The starting design was a minibinder of 63 residues directed at an acyl-CoA thioester hydrolase from Pseudobacteriovorax antillogorgiicola.

Starting binder: MRPRRVRGRLSAEDRDGRRHEADYEYENGRLTLDLEAPARARPEDSSRILEEFVNRFWRLINQ

Target: MKSQDSDEHSLGGKDLKTYRYPVEVRFRDTDNLGHINNAVYLTYSENCRTRFCQDVLGISIFGDGERIPLILARVEIDFLAQGFLHHNIYVDCHVSRIGTKSFNQVYEIKTENEILARSTAVLVWYDFDQDKSVPLPDETKEALKAYMFGGDS

The predicted pose of the binder on its target:
Amino acid sequence: MKSQDSDEHSLGGKDLKTYRYPVEVRFRDTDNLGHINNAVYLTYSENCRTRFCQDVLGISIFGDGERIPLILARVEIDFLAQGFLHHNIYVDCHVSRIGTKSFNQVYEIKTENEILARSTAVLVWYDFDQDKSVPLPDETKEALKAYMFGGDS
Amino acid sequence: MRPRRVRGRLSAEDRDGRRHEADYEYENGRLTLDLEAPARARPEDSSRILEEFVNRFWRLINQ
Repeated sequence: MKSQDSDEHSLGGKDLKTYRYPVEVRFRDTDNLGHINNAVYLTYSENCRTRFCQDVLGISIFGDGERIPLILARVEIDFLAQGFLHHNIYVDCHVSRIGTKSFNQVYEIKTENEILARSTAVLVWYDFDQDKSVPLPDETKEALKAYMFGGDS
Repeated sequence: MRPRRVRGRLSAEDRDGRRHEADYEYENGRLTLDLEAPARARPEDSSRILEEFVNRFWRLINQ
């Protein structure tokens, strides 16, 4: 029969999606006790964001020294549980706010059984040639809306 | 009573020698970093700078 697990988050008037990035935990990510270093969770989140920009926003991140036209203005991170080298880890992210020149992303770094860290990033659309923030393109806002939930956050 | 909120400032240097700074706040298990005006860091340097901020924060707290 049909599987509901392969479908979108929501029904009704709003399609809600979570973007998933599988993490390859490297030995160098861990300390000599096999624990993932707390600092590395932000790198996992950034890797997720980079792939999100490529896959969802259509932004090339390779060749020609291209840069994602985003500035990270603010990061919040909750350190919730210890991660280990043997864990199967992935990052789920979604959009929690869309502004005129910025949007917020929420990342959950987790295993099948628990969330290891939760992070929120405030991302500002940036024109590096003009060295200033600029409004989000309309097509970018539309793409972000597909991943927006958490409502009033 | 023990302090419940810790605030301060962190700095780190990218591979080009540019200094990046952030204000931090730590409260109730949450670390907040307010990053200063953008630097033209390469993508691999931005992850490294964030990791360095967190590493420096933990060294400060664990002194």

All structures and outcomes here were computed, and none was measured. The binder's third strand paired with the target's strand from Ala73 to Ile77, flanked by salt bridges from binder Arg30 and Asp34. A loop led into a helix whose Leu50, Glu51 and Val54 lay against the target helix around Ala39 and Leu42. Each variant was made from the best design so far, called the template.

## Variant 1

With Arg42Gly, Pro43Thr and Glu44Pro, affinity probably stayed level with the template's. These positions barely engaged the target before or after, and the starting design was retained.

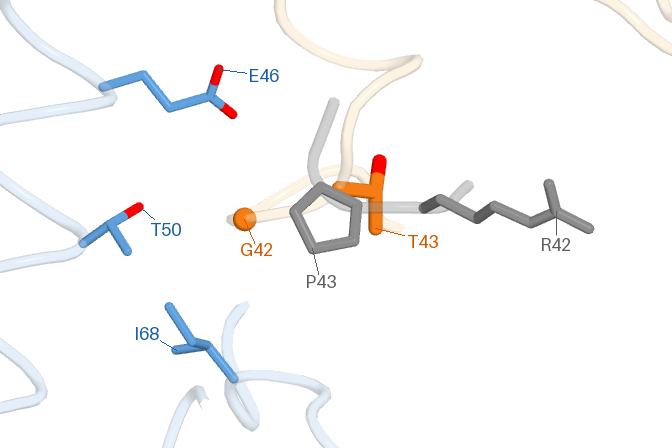
Pro43Thr and Arg42Gly are shown near target Glu46, Thr50 and Ile68, with old side chains gray, new ones orange and target residues blue. Only one of the repeated predictions is pictured each time, with dashes for its possible hydrogen bonds; the text counts only contacts that most of the models share.

## Variant 2

All told, Ala41Trp with Leu50Glu was predicted to bind more weakly. The loop tryptophan reached target Glu46, Arg49 and Leu70. Glu50 formed a salt bridge with target Arg49, but brought charge against Leu42 and Leu72 and close to the acidic Glu46, a plausible cost. Binder Ser46 and Ser47 also lost side-chain hydrogen bonds to Glu46.

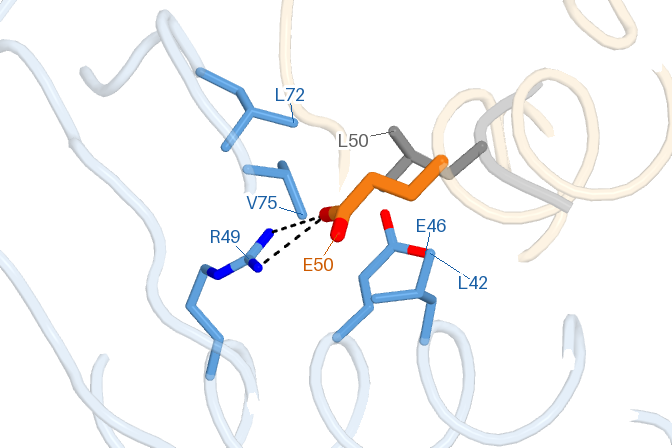
Leu50Glu is shown with target Leu42, Glu46, Arg49, Leu72 and Val75.

## Variant 3

Arg30Trp, Leu35Ile and Ala41Gly together tended to worsen modelled binding greatly. Trp30 packed along the target strand but surrendered the salt bridges to Glu76 and Asp78, which may have been costly. Ile35 kept its backbone bond to target Ala73, while Gly41 remained peripheral.

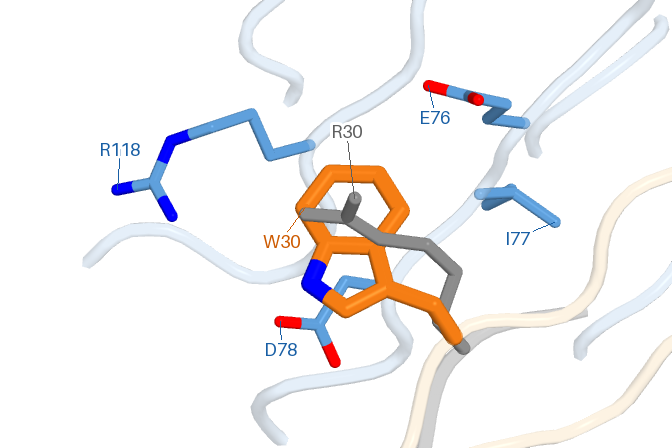
Arg30Trp is shown with target Glu76, Ile77, Asp78 and Arg118.

## Variant 4

The model suggested that Arg30Thr, Pro38Glu and Glu51Asp left affinity lower than before. Thr30 hydrogen-bonded to target Asp78 but could not replace the salt bridges. In the helix, the shorter Asp51 no longer reached target Val40 or Thr43, and loop residue Glu38 found no steady partner.

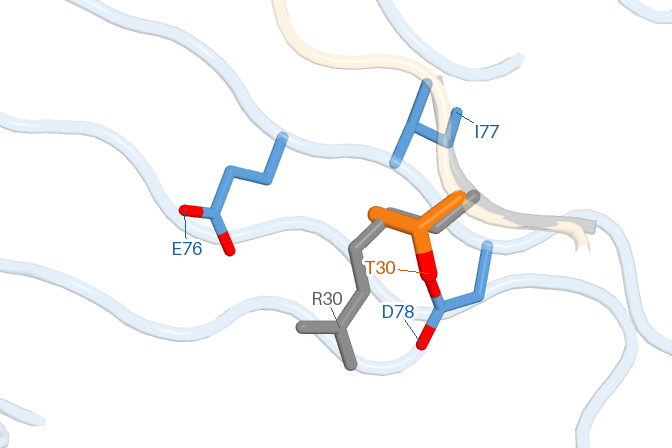
Arg30Thr is shown with target Glu76, Ile77 and Asp78.

## Variant 5

Leu33Phe, Pro38Lys and Ser46His marked a large predicted regression from the template. Phe33 kept the strand's backbone bond to target Val75, His46 lost the serine's hydrogen bond to target Glu46, and Lys38 only grazed Ile71. The contacts did not explain so large a decline.

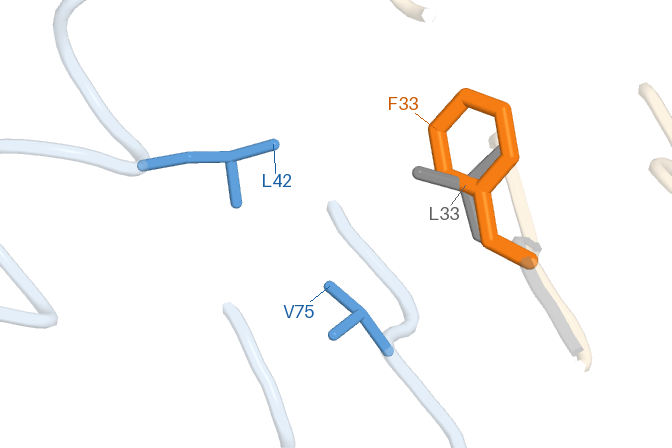
Leu33Phe is shown with target Leu42 and Val75.

## Variant 6

Ala39Leu, Arg42Gly and Glu44Pro yielded a computed gain in affinity, and all were carried into the new template. Leu39 formed a backbone hydrogen bond with target Leu72, extending the pairing into the loop. Gly42 and Pro44 made no steady contact and had appeared in the neutral first variant. This pointed toward Leu39, although it was never tested alone.

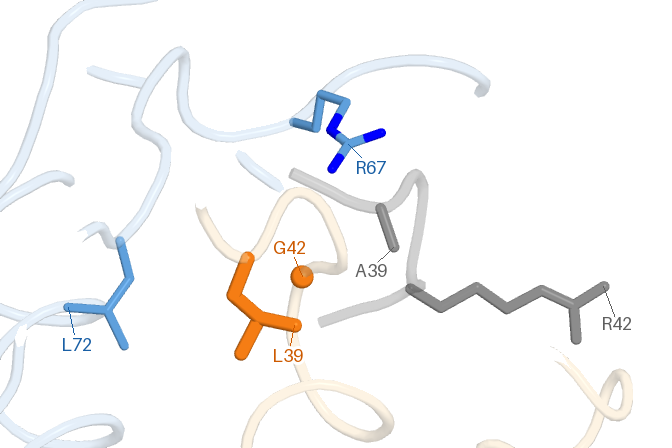
Ala39Leu and Arg42Gly are shown near target Arg67 and Leu72, with the old binder laid onto the new pose.

## Variant 7

With Pro3His, Leu35Asn and Pro38Lys, affinity probably sank below the template's. Asn35 hydrogen-bonded to the backbone of target Leu72 but gave up nonpolar packing on Ala73. Lys38 gained a hydrogen bond to target Tyr126 and a salt bridge with Asp131, and His3 stayed off the interface. The added polar contacts apparently did not repay what was lost.

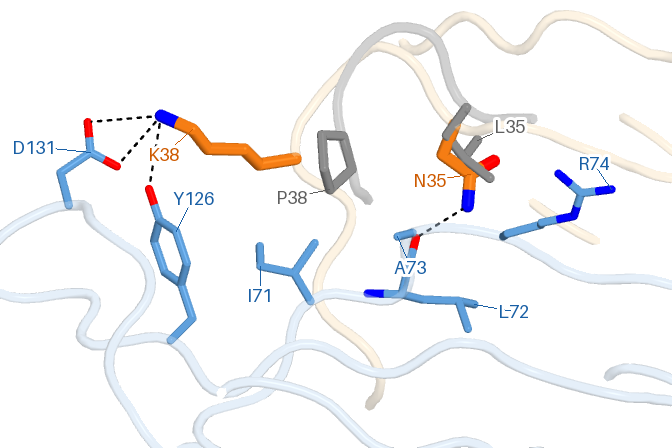
Leu35Asn and Pro38Lys are shown with target Ile71, Leu72, Ala73, Tyr126 and Asp131.

## Variant 8

Overall, the Leu33Tyr and Leu35Trp variant was expected to bind far more weakly. Both residues preserved their backbone bonds, and Trp35 packed on target Leu72 instead of Ala73. The rings may have been too bulky for this strand, though the contacts did not establish that.

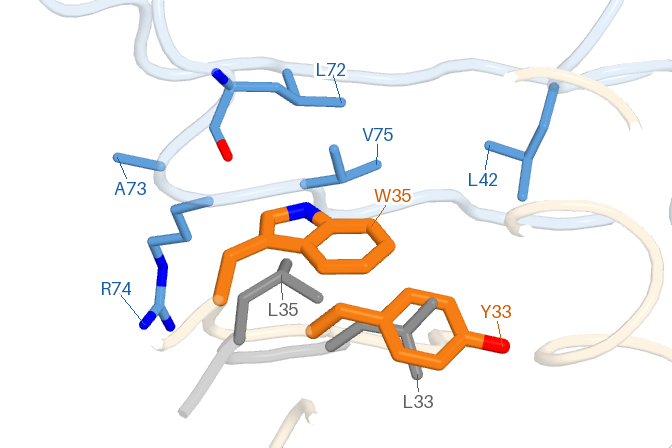
Leu35Trp and Leu33Tyr are shown with target Leu42, Leu72, Ala73 and Val75.

## Variant 9

Leu31Met combined with Leu50Trp tended to worsen predicted binding. Met31 kept its place on target Phe79 and added packing on Ile77. Trp50 hydrogen-bonded to target Glu46 but lost Val75, while neighbouring binder Glu51 left Val40. The larger side chain may have seated the helix less well.

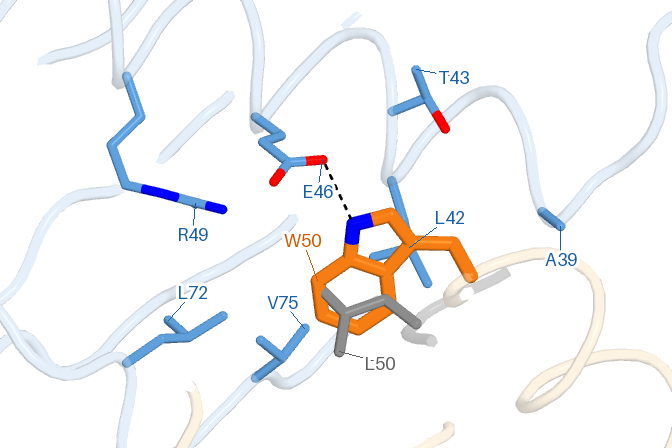
Leu50Trp is shown with target Leu42, Glu46, Leu72 and Val75.

## Variant 10

Modelling suggested that Gly42Asn and Val54Pro left affinity much lower. Asn42 gained contacts with target Thr50 and Ile68, and Pro54 still touched target Ala39 and Leu42. Proline lacks the amide hydrogen that a helix needs, however, and distortion could explain why binder Ser47 and Glu51 lost packing.

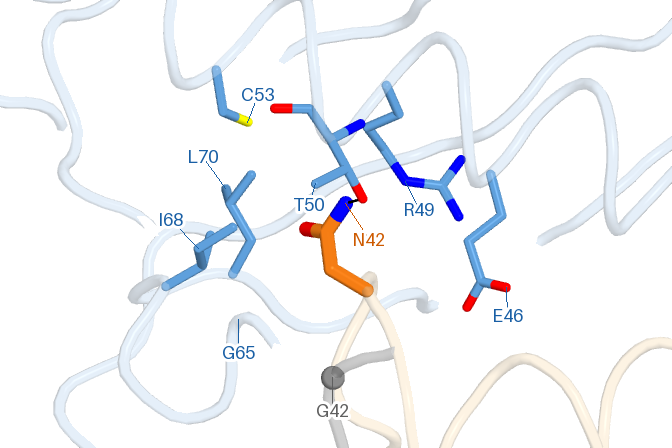
Gly42Asn is shown with target Glu46, Thr50 and Ile68, with the old binder laid onto the new pose.

## Variant 11

For Leu33Phe with Ala41Glu, the prediction was a steep regression. Glu41 formed a salt bridge with target Arg49, but sat near Glu46 and among the nonpolar Ile68, Leu70 and Leu123. Phe33 again added no contact. Either mutation could have been responsible.

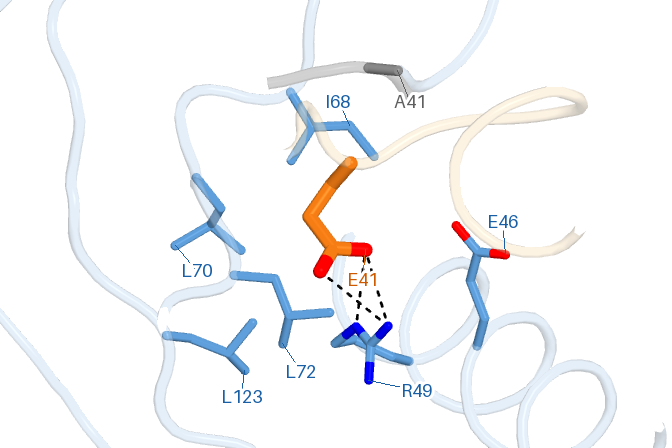
Ala41Glu is shown with target Glu46, Arg49, Ile68, Leu70 and Leu123, with the old binder laid onto the new pose.

## Variant 12

Gly29Asn, Asp34Thr and Ser47Ala produced essentially no change in computed affinity, and the template stood. Asn29 preserved the backbone bond to target Phe79. Thr34 lost the salt bridge with target Arg74, and Ala47 lost the side-chain hydrogen bond to Glu46, suggesting that both interactions were dispensable.

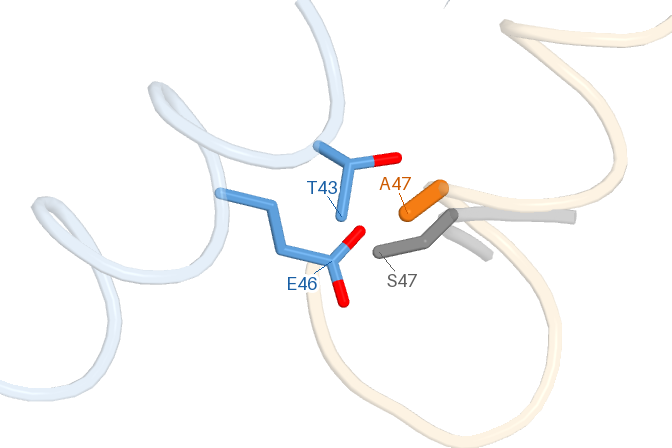
Ser47Ala is shown with target Thr43 and Glu46.

## Variant 13

With Leu35Ile and Arg40Pro, affinity probably rose above the template's, and both were carried forward. Ile35, whose branched side chain suits a strand, packed on target Leu72 as well as Ala73. Pro40 kept the contact with target Phe128 and may have stiffened the loop. Since Ile35 had also appeared in variant 3, that decline more likely arose from its companions.

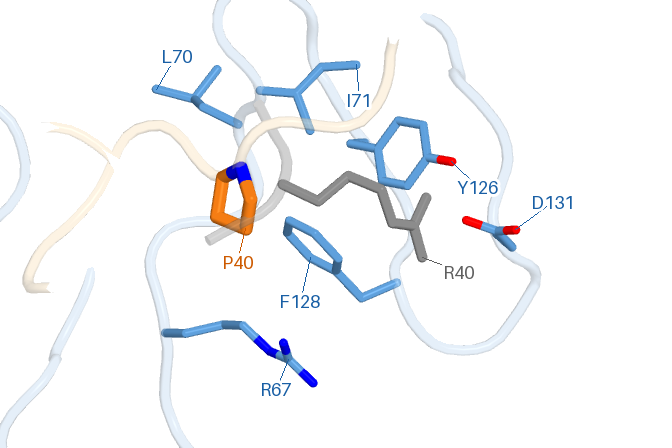
Arg40Pro is shown with target Arg67, Leu70 and Phe128.

## Variant 14

Taken together, Glu36Leu, Pro40Arg and Trp58Phe were predicted to leave binding about the same, and none was kept. Leu36 had no steady partner, and Phe58 preserved aromatic packing on target Phe79. Arg40 approached the like-charged target Arg67 but hydrogen-bonded to the Ile68 backbone, so proline did not appear essential here.

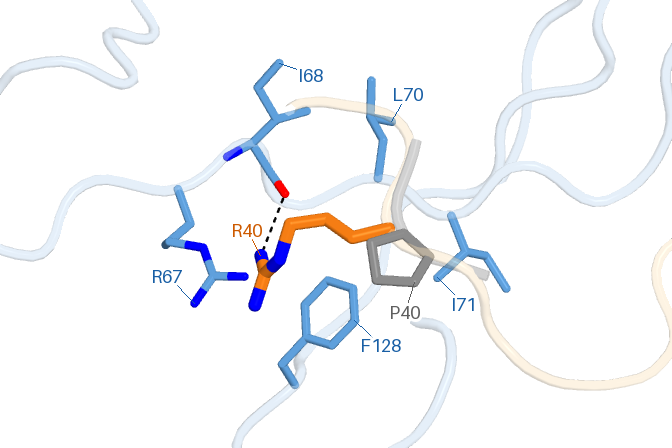
Pro40Arg is shown with target Arg67, Ile68 and Phe128.

## Variant 15

Arg30Lys, Ile35Phe and Ala41Leu tended to weaken modelled binding severely. Despite its positive charge, Lys30 did not retain the salt bridges. Phe35 spread across the target strand from Leu72 to Val75. In the template, Ala41 nestled against target Leu70, Ile71 and Leu72; Leu41 lost the latter two and the backbone's hydrogen bond to Arg49, perhaps through crowding.

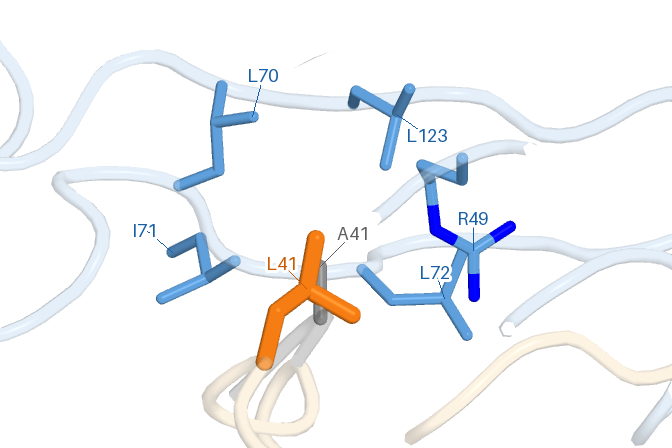
Ala41Leu is shown with target Arg49, Leu70, Ile71 and Leu72.

## Variant 16

The model indicated that Pro38Lys and Pro40Arg lowered affinity. Lys38 kept its packing on target Ile71 and Tyr126 and bridged to Asp131, while Arg40 again neared Arg67. Because Arg40 had been tolerated in variant 14, suspicion fell on position 38, where proline's rigidity may have mattered more than a salt bridge.

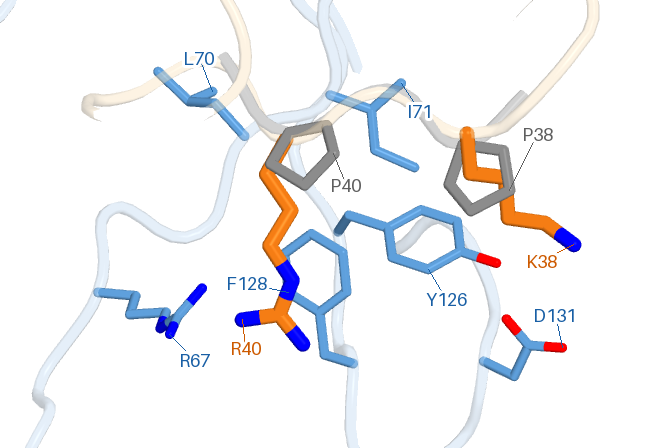
Pro38Lys and Pro40Arg are shown with target Arg67, Ile71, Tyr126, Phe128 and Asp131.

## Variant 17

Asp34Thr, Pro38Lys and Pro43Thr amounted to a predicted regression. Thr34 gave up the bridge to target Arg74, Thr43 barely met the target, and Lys38 again reached Asp131. Both threonines had appeared in neutral variants, which further implicated the loss of Pro38.

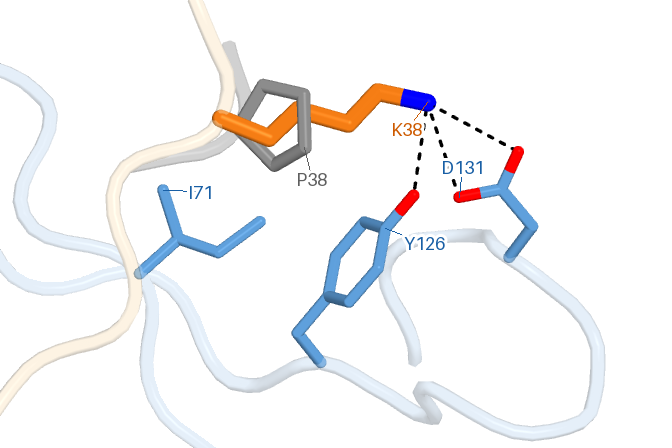
Pro38Lys is shown with target Ile71, Tyr126 and Asp131.

## Variant 18

Thr32Ile and Pro43Thr gave no clear change in computed affinity and were not kept. Ile32 packed on target Glu76 just as threonine had. Binder Ala41 lost its contacts with target Arg49 and Ile71, as in variant 17, so those losses alone probably did not explain that earlier decline.

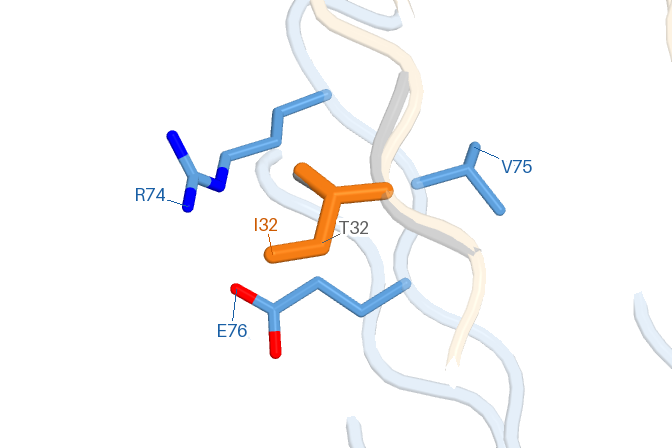
Thr32Ile is shown with target Arg74, Val75 and Glu76.

## The final design

The best design was variant 13, carrying Leu35Ile, Ala39Leu, Arg40Pro, Arg42Gly and Glu44Pro. It was predicted to bind better than the start, with a confidently modelled interface.

Final binder: MRPRRVRGRLSAEDRDGRRHEADYEYENGRLTLDIEAPLPAGPPDSSRILEEFVNRFWRLINQ

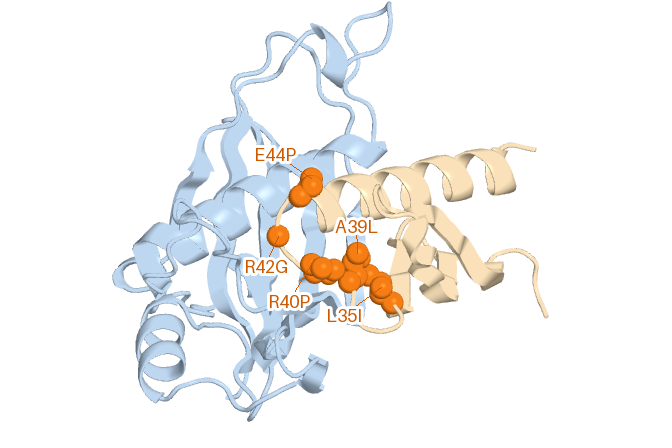
The final complex is shown with the target pale blue, the binder pale orange and side chains that differ from the start as orange spheres.

The predictions favored backbone pairing along the target from Phe79 to Leu70, supplied by binder residues 29, 31, 33, 35, 39 and 41. Although no mutation was isolated, the preferred side chains were arginine at 30, facing target Glu76 and Asp78, aliphatic residues at 31, 33, 35 and 39, proline at 38 and a small alanine at 41. In the helix, they were Leu50 and Val54 against the target's nonpolar patch, Glu51 reaching Thr43, and an aromatic residue at 58 on Phe79. Binder positions 32, 34, 43 and 47 appeared tolerant.

The predictions argued against aromatic rings at 33 or 35, bulk or charge at 41 or 50, proline at 54, and trading Pro38 for a salt bridge.